Client: The binder, a nanobody, covers a surface of the target made mostly of strands, with adjoining loops and a little helix. The target is a PLAT domain-containing protein from Cyanophyceae, possibly just one domain of it.

Target sequence: MRIKTVLKIIVTLIWSLSINNSVQAEGKKLIYESSRQGTDWKVYLLNKRFVKKLELGGESRRLYLIDLEVDSNYDGVTRQTNLVQCSTSKPFVAFKSDFEQQMAVIHVINLGGSPYGYNSGSHWIYWTVCHNLWQPWQYDLESRATRLGYTTELESEQIEIPYGLLQHLK

Starting nanobody: QVQLQESGGGLVQAGGSLRLSCAASAAIADFFFVGWYRQAPGKERAAAAAAYSNGSTYAADSVKGRFTISRDNAKNTVYLQMNSLKPEDTAVYYCAASMSPFMRNKYWGQGTQVTVSS

Co-folded model of the target and the binder:
Amino acid sequence: MRIKTVLKIIVTLIWSLSINNSVQAEGKKLIYESSRQGTDWKVYLLNKRFVKKLELGGESRRLYLIDLEVDSNYDGVTRQTNLVQCSTSKPFVAFKSDFEQQMAVIHVINLGGSPYGYNSGSHWIYWTVCHNLWQPWQYDLESRATRLGYTTELESEQIEIPYGLLQHLK
Amino acid sequence: QVQLQESGGGLVQAGGSLRLSCAASAAIADFFFVGWYRQAPGKERAAAAAAYSNGSTYAADSVKGRFTISRDNAKNTVYLQMNSLKPEDTAVYYCAASMSPFMRNKYWGQGTQVTVSS
Repeated sequence: MRIKTVLKIIVTLIWSLSINNSVQAEGKKLIYESSRQGTDWKVYLLNKRFVKKLELGGESRRLYLIDLEVDSNYDGVTRQTNLVQCSTSKPFVAFKSDFEQQMAVIHVINLGGSPYGYNSGSHWIYWTVCHNLWQPWQYDLESRATRLGYTTELESEQIEIPYGLLQHLK
Repeated sequence: QVQLQESGGGLVQAGGSLRLSCAASAAIADFFFVGWYRQAPGKERAAAAAAYSNGSTYAADSVKGRFTISRDNAKNTVYLQMNSLKPEDTAVYYCAASMSPFMRNKYWGQGTQVTVSS
């Protein structure tokens, strides 16, 4: 099953649910903070909601919607809703593209390996959401991912797709 | 703070070409996203073309085949090549960038005017 097909329905769900969830959030917990070229930001988890379980290739995959609050030195506080797939074979974090509002961006991550600069936040979000591991950089993540069943052959990917291609998810 | 400055706008006859430049104060290799937007008189600002950190590009249907985004990392400059210009392309063109998929607001330039006469 192609990842582009799976994500079409998921991004539509993100759009339809984001307004209600972001308004109702209470409390927050810091996932991580970062700085790049004088831009500083902190990412907080506001809530996590189970969406569905997928049975694929003998694996049970779990989908969550999460609401994030981002506080930056550029423009203050913003909020967004993201989709996370907890899977040992296809772990990913998905988010709404800023460009056309009709694009989704997906980070398929090499969990347990070293993050790249552009996807390190996706690694931290994934550990928090899928494994309840906060401040994960303080642990031996390679060993932990191996014990949890993640293969060392996972590759990092960034996939940009139009929302129209997400209708093929089942 | 990241600063973006557009240049290369001006008056051009229909069918002509222009190349817009966006100079960045930060390494454009560090941007997650960079793009060109335009705002025609009386209209909302709309996306024209974009480039992502993974090398992929996107163009709006209204300009596909006529506009090409490119970048020069060594000069920290993003380009928009605009060919076969039409009066409908008359707008203020803005460069925009973001540092992270989790920062929803972008850094914006001040804009450069493009006017296409018939």

Consultant: At the start, the nanobody's CDR3 lies across the strands, CDR1 meets target R36 and Q37, and CDR2 and the framework surround target F99. Numbering runs sequentially along each chain, with no antibody scheme. All structures and binding effects here are computed predictions, not laboratory measurements.

Client: What happens in the first trial, with F33G in CDR1 and S100T in CDR3?

Consultant: The pair is predicted to diminish binding. Binder F33 rests against target F99, which glycine hardly reaches, while threonine keeps serine's contact with target W41. The missing ring is the likelier cause, though neither mutation is tried alone.

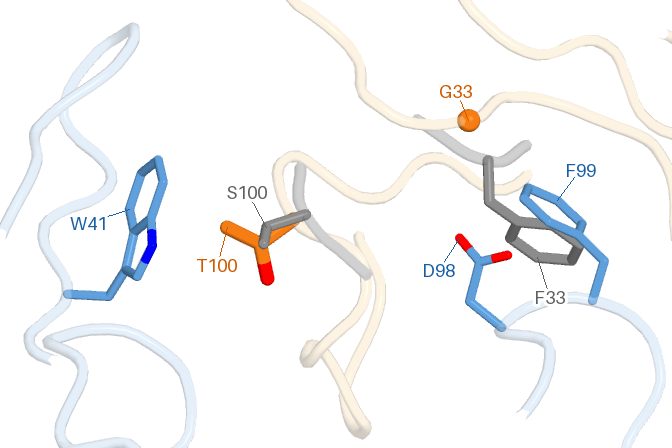
F33G and S100T near target W41, D98 and F99, with old side chains gray, new ones orange and target residues blue. Here and below, any dashes link polar atoms that lie close in one sampled model; the text goes by what most predictions agree on, which may be fewer bonds.

Client: And Y52H, in CDR2?

Consultant: It is far less likely to bind, by the model. The tyrosine only brushes target S97, F99, V105, Q158 and E160, yet with histidine the nanobody cannot be placed reliably. Such light contacts don't explain so large a loss.

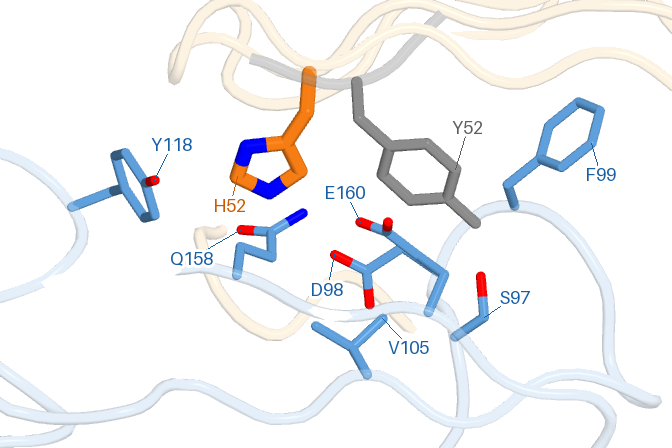
Y52H near target S97, F99, Q158 and E160.

Client: What about S53E, next door?

Consultant: That is predicted to boost binding. Serine just grazes target Y118, whereas glutamate lies against it and forms a salt bridge with target R36. A longer, negative side chain seems to suit this spot beside an arginine. The variant becomes the current lead.

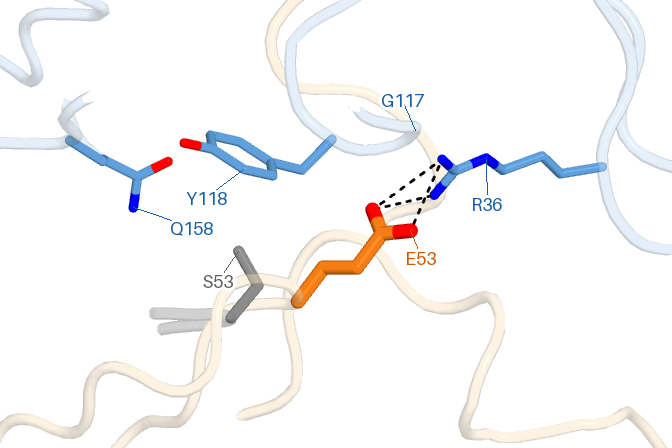
S53E beside target R36 and Y118.

Client: How do F33Q and the CDR3 mutation N105F fare?

Consultant: They are predicted to destabilize the complex greatly. Glutamine holds no lasting contact where binder F33 lay against target D98 and F99. Position 105 leaves target D75 for D98 and F99, and the whole nanobody shifts. Either mutation could be responsible.

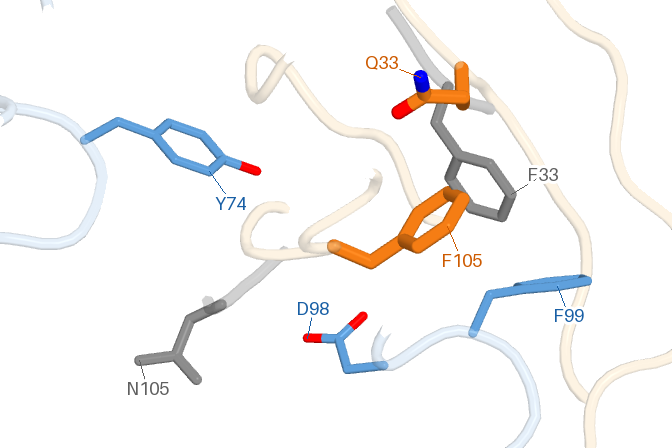
F33Q and N105F near target Y74, D98 and F99, with the old binder laid onto the new pose.

Client: What about Y52R with N105S?

Consultant: Together they are predicted to diminish binding sharply. Arginine keeps the hydrogen bond that binder Y52 makes to target S97 in the current lead, and adds a salt bridge to target E160. Serine still bonds to target D75. However, CDR1 loses contacts with target Q37 and H107, so attractive local bonds may come at a cost elsewhere.

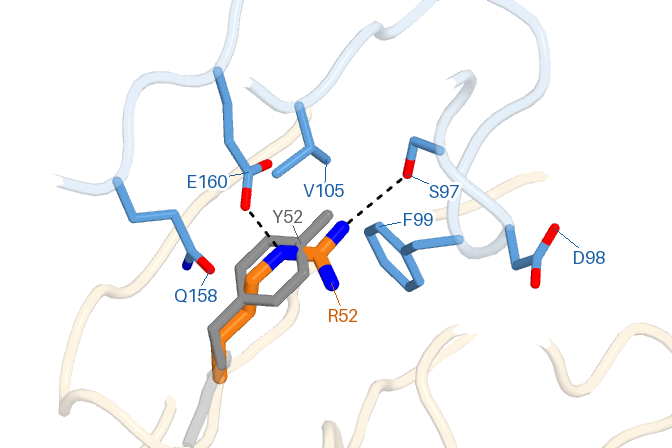
Y52R among target S97, Q158 and E160.

Client: And P101V with R104E, both in CDR3?

Consultant: By the model, this variant is much less likely to bind, and it has no dependable placement. In the current lead, binder P101 touches target F95, and binder R104 lies along target T78 and Q80. Reversing the charge might ease repulsion from target K96, but it puts an acid near target D75 and D98. The mutations' effects can't be separated.

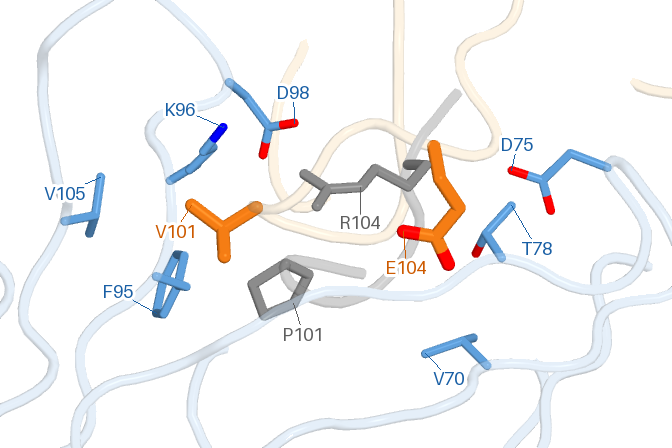
P101V and R104E near target D75, F95, K96 and D98, with the variant laid onto the earlier pose.

Client: What do F33Y and the CDR3 mutation F102Y do?

Consultant: They are predicted to stabilize the complex greatly. Binder Y33 keeps its ring against target F99 and adds a hydrogen bond to target D98. Binder Y102 retains the backbone bond to target Q80 and contact with I125, and now lies against target L68 and V70 instead of F95. Tyrosine's ring and hydroxyl plausibly suit sites with mixed greasy and polar character, though the credit can't be divided. Both join the current lead.

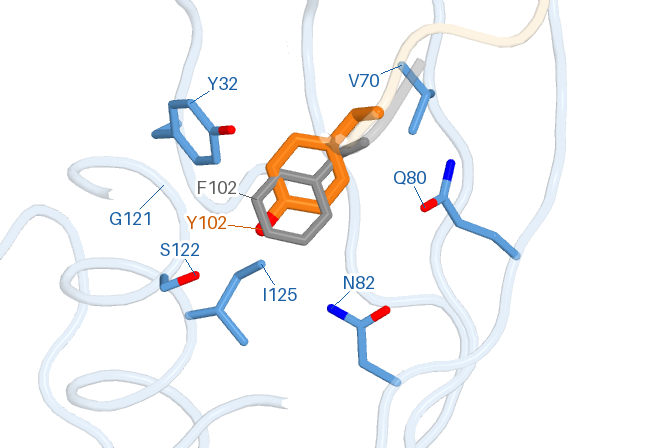
F102Y among target V70, Q80, N82 and I125.

Client: What if that ring grows, with Y102W?

Consultant: Predicted binding is about unchanged. Tryptophan gives up target L68 and V70, but meets G121 and S122 and hydrogen-bonds to N82. The exchange appears even, and the current lead keeps tyrosine.

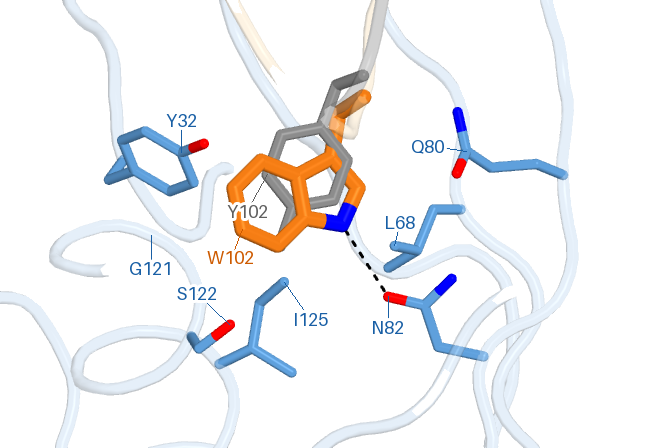
Y102W among target Q80, N82, S122 and I125.

Client: And P101G alone?

Consultant: It is about as likely to bind, by the model. Glycine all but loses proline's contact with target F95, but binder Y102 picks that residue up, which may compensate. The current lead keeps proline.

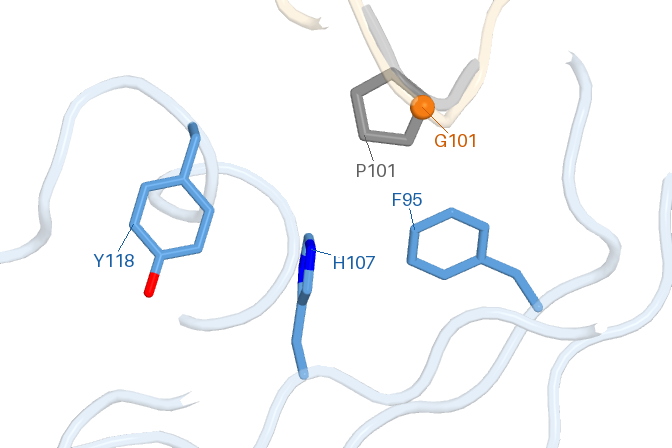
P101G near target F95 and H107.

Client: How about P101Y with F32L, in CDR1?

Consultant: The combination is predicted to diminish binding. Leucine touches target Y118 instead of the phenylalanine's partners, H107 and Q158. Binder Y101 reaches those two while still touching target F95, but binder Y102 loses its backbone bond to target Q80. A ring supplied from CDR3 may be an imperfect substitute.

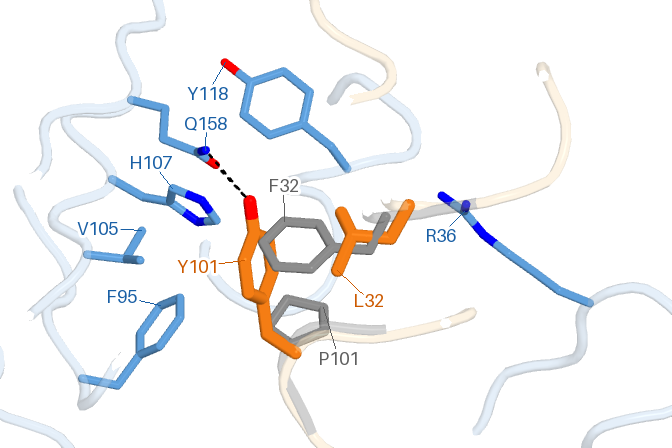
F32L and P101Y near target F95, H107, Y118 and Q158.

Client: What about N54S in CDR2 with M103L in CDR3?

Consultant: These are predicted to boost binding. Serine keeps asparagine's contact with target Y118 and adds Q158, to which binder S56 now hydrogen-bonds. Leucine stays against target T39 and W41, as methionine did, while losing S72. The smaller serine may let CDR2 settle closer, but either mutation could account for the gain. The current lead takes both.

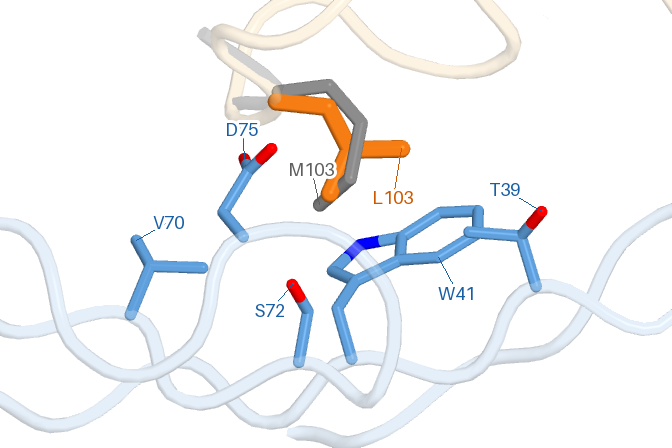
M103L beside target T39, W41 and S72.

Client: And L103Y with R104I?

Consultant: This variant is far less likely to bind, by the model. Tyrosine abandons target T39 and W41 for F95 and S97. Isoleucine loses the hydrogen bonds that binder R104 makes to target Q80 and, through its backbone, D75. CDR3 appears to be unseated, by one mutation or both.

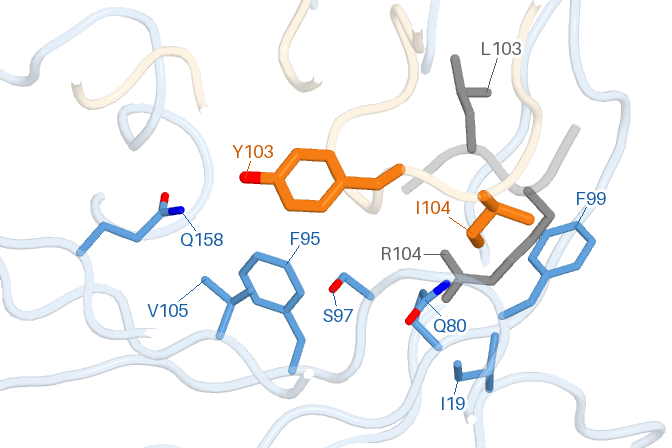
L103Y and R104I near target Q80, F95 and S97, with the old binder laid onto the new pose.

Client: What does Y52I do?

Consultant: It is predicted to destabilize the complex severely. Tyrosine bonds to target S97 and lies against Q158 and E160, while isoleucine keeps no stable contact. Binder Y33 and framework Y37 also lose their hydrogen bonds to the target's D98 and F99. Given the histidine and arginine variants too, this site seems to need tyrosine's particular shape and hydroxyl.

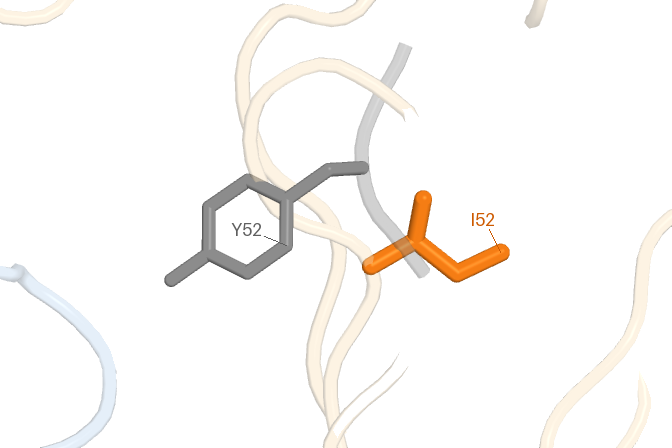
Y52I, with the old binder laid onto the new pose and no target residue close enough to draw.

Client: How do F31Y and F32A fare, both in CDR1?

Consultant: The model makes this variant less likely to bind. Position 31 only skims the target near R36 with either ring. Alanine loses binder F32's contacts with target F95 and H107, which is the more plausible cause, though the pairing leaves it unproven.

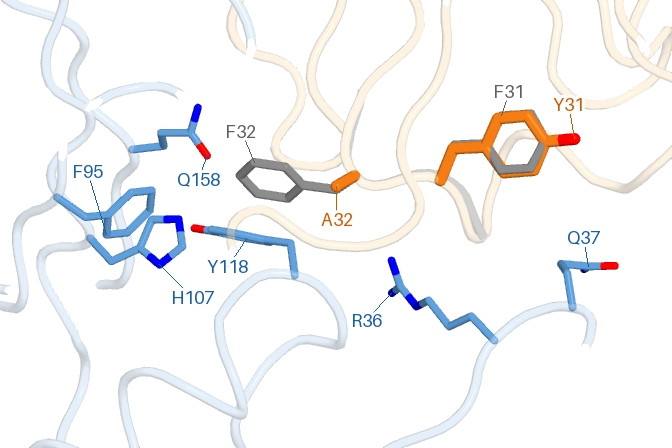
F31Y and F32A near target R36, F95 and H107.

Client: And D30Y, in the same loop?

Consultant: It leaves predicted binding much the same. Aspartate's hydrogen bond to target Q37 goes, but the backbone bond to target R36 survives, suggesting the side chain matters little. The current lead keeps aspartate.

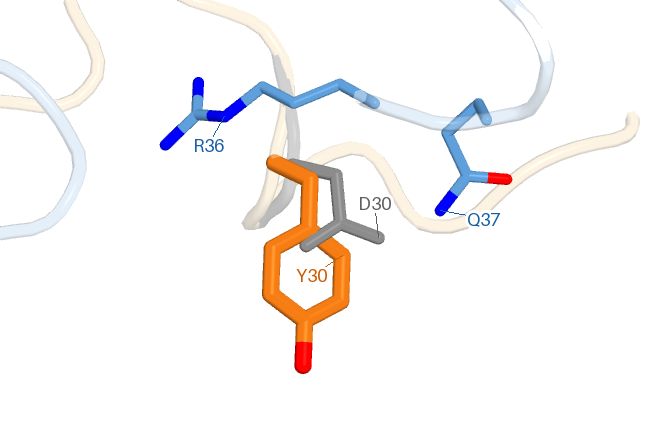
D30Y beside target R36 and Q37.

Client: What about F32V?

Consultant: On its own, it is predicted to diminish binding. Valine touches target Y118 instead of F95 and H107, and binder Y52 loses its bond to target S97. This agrees with the leucine and alanine variants: a smaller aliphatic side chain apparently can't replace the ring.

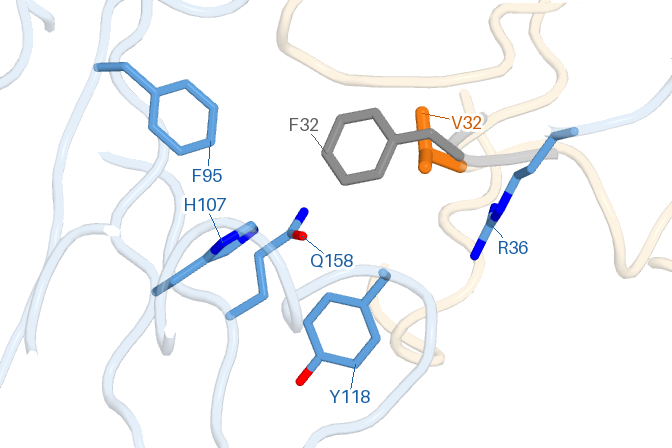
F32V near target F95, H107 and Y118.

Client: Which design is best overall?

Consultant: The one carrying F33Y, S53E, N54S, F102Y and M103L. By the model it is far more likely to bind than the starting nanobody, and its interface is predicted with confidence.

Final sequence: QVQLQESGGGLVQAGGSLRLSCAASAAIADFFYVGWYRQAPGKERAAAAAAYESGSTYAADSVKGRFTISRDNAKNTVYLQMNSLKPEDTAVYYCAASMSPYLRNKYWGQGTQVTVSS

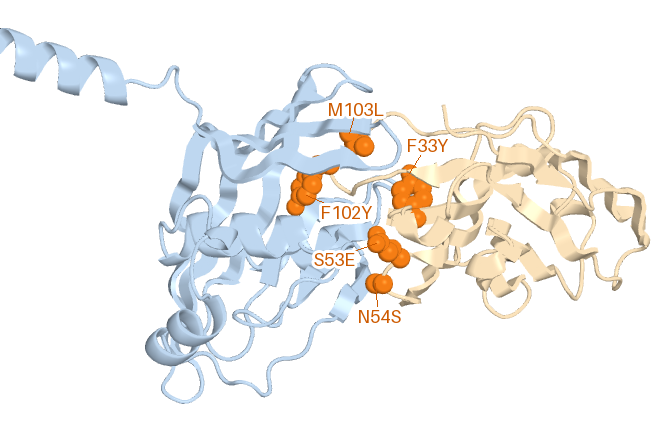
The final complex, with the target pale blue, the binder pale orange and side chains that differ from the start as orange spheres.

Client: So what does this target want from a binder?

Consultant: The predictions favor aromatic rings at several binder positions: phenylalanine at 32 against target F95 and H107, tyrosine at 33 by target D98 and F99, tyrosine at 52 by target S97, Q158 and E160, and tyrosine or tryptophan at 102 near target Q80 and I125. They also favor glutamate at binder 53, facing target R36. With evidence only from paired mutations, they favor binder S54 by target Q158, L103 against target T39 and W41, and R104 by target Q80.

Binder position 30 tolerates tyrosine, and 101 tolerates glycine. The predictions argue against replacing binder Y52 or shrinking F32 and, less firmly, against removing the ring at 33, the arginine at 104 or the asparagine at 105.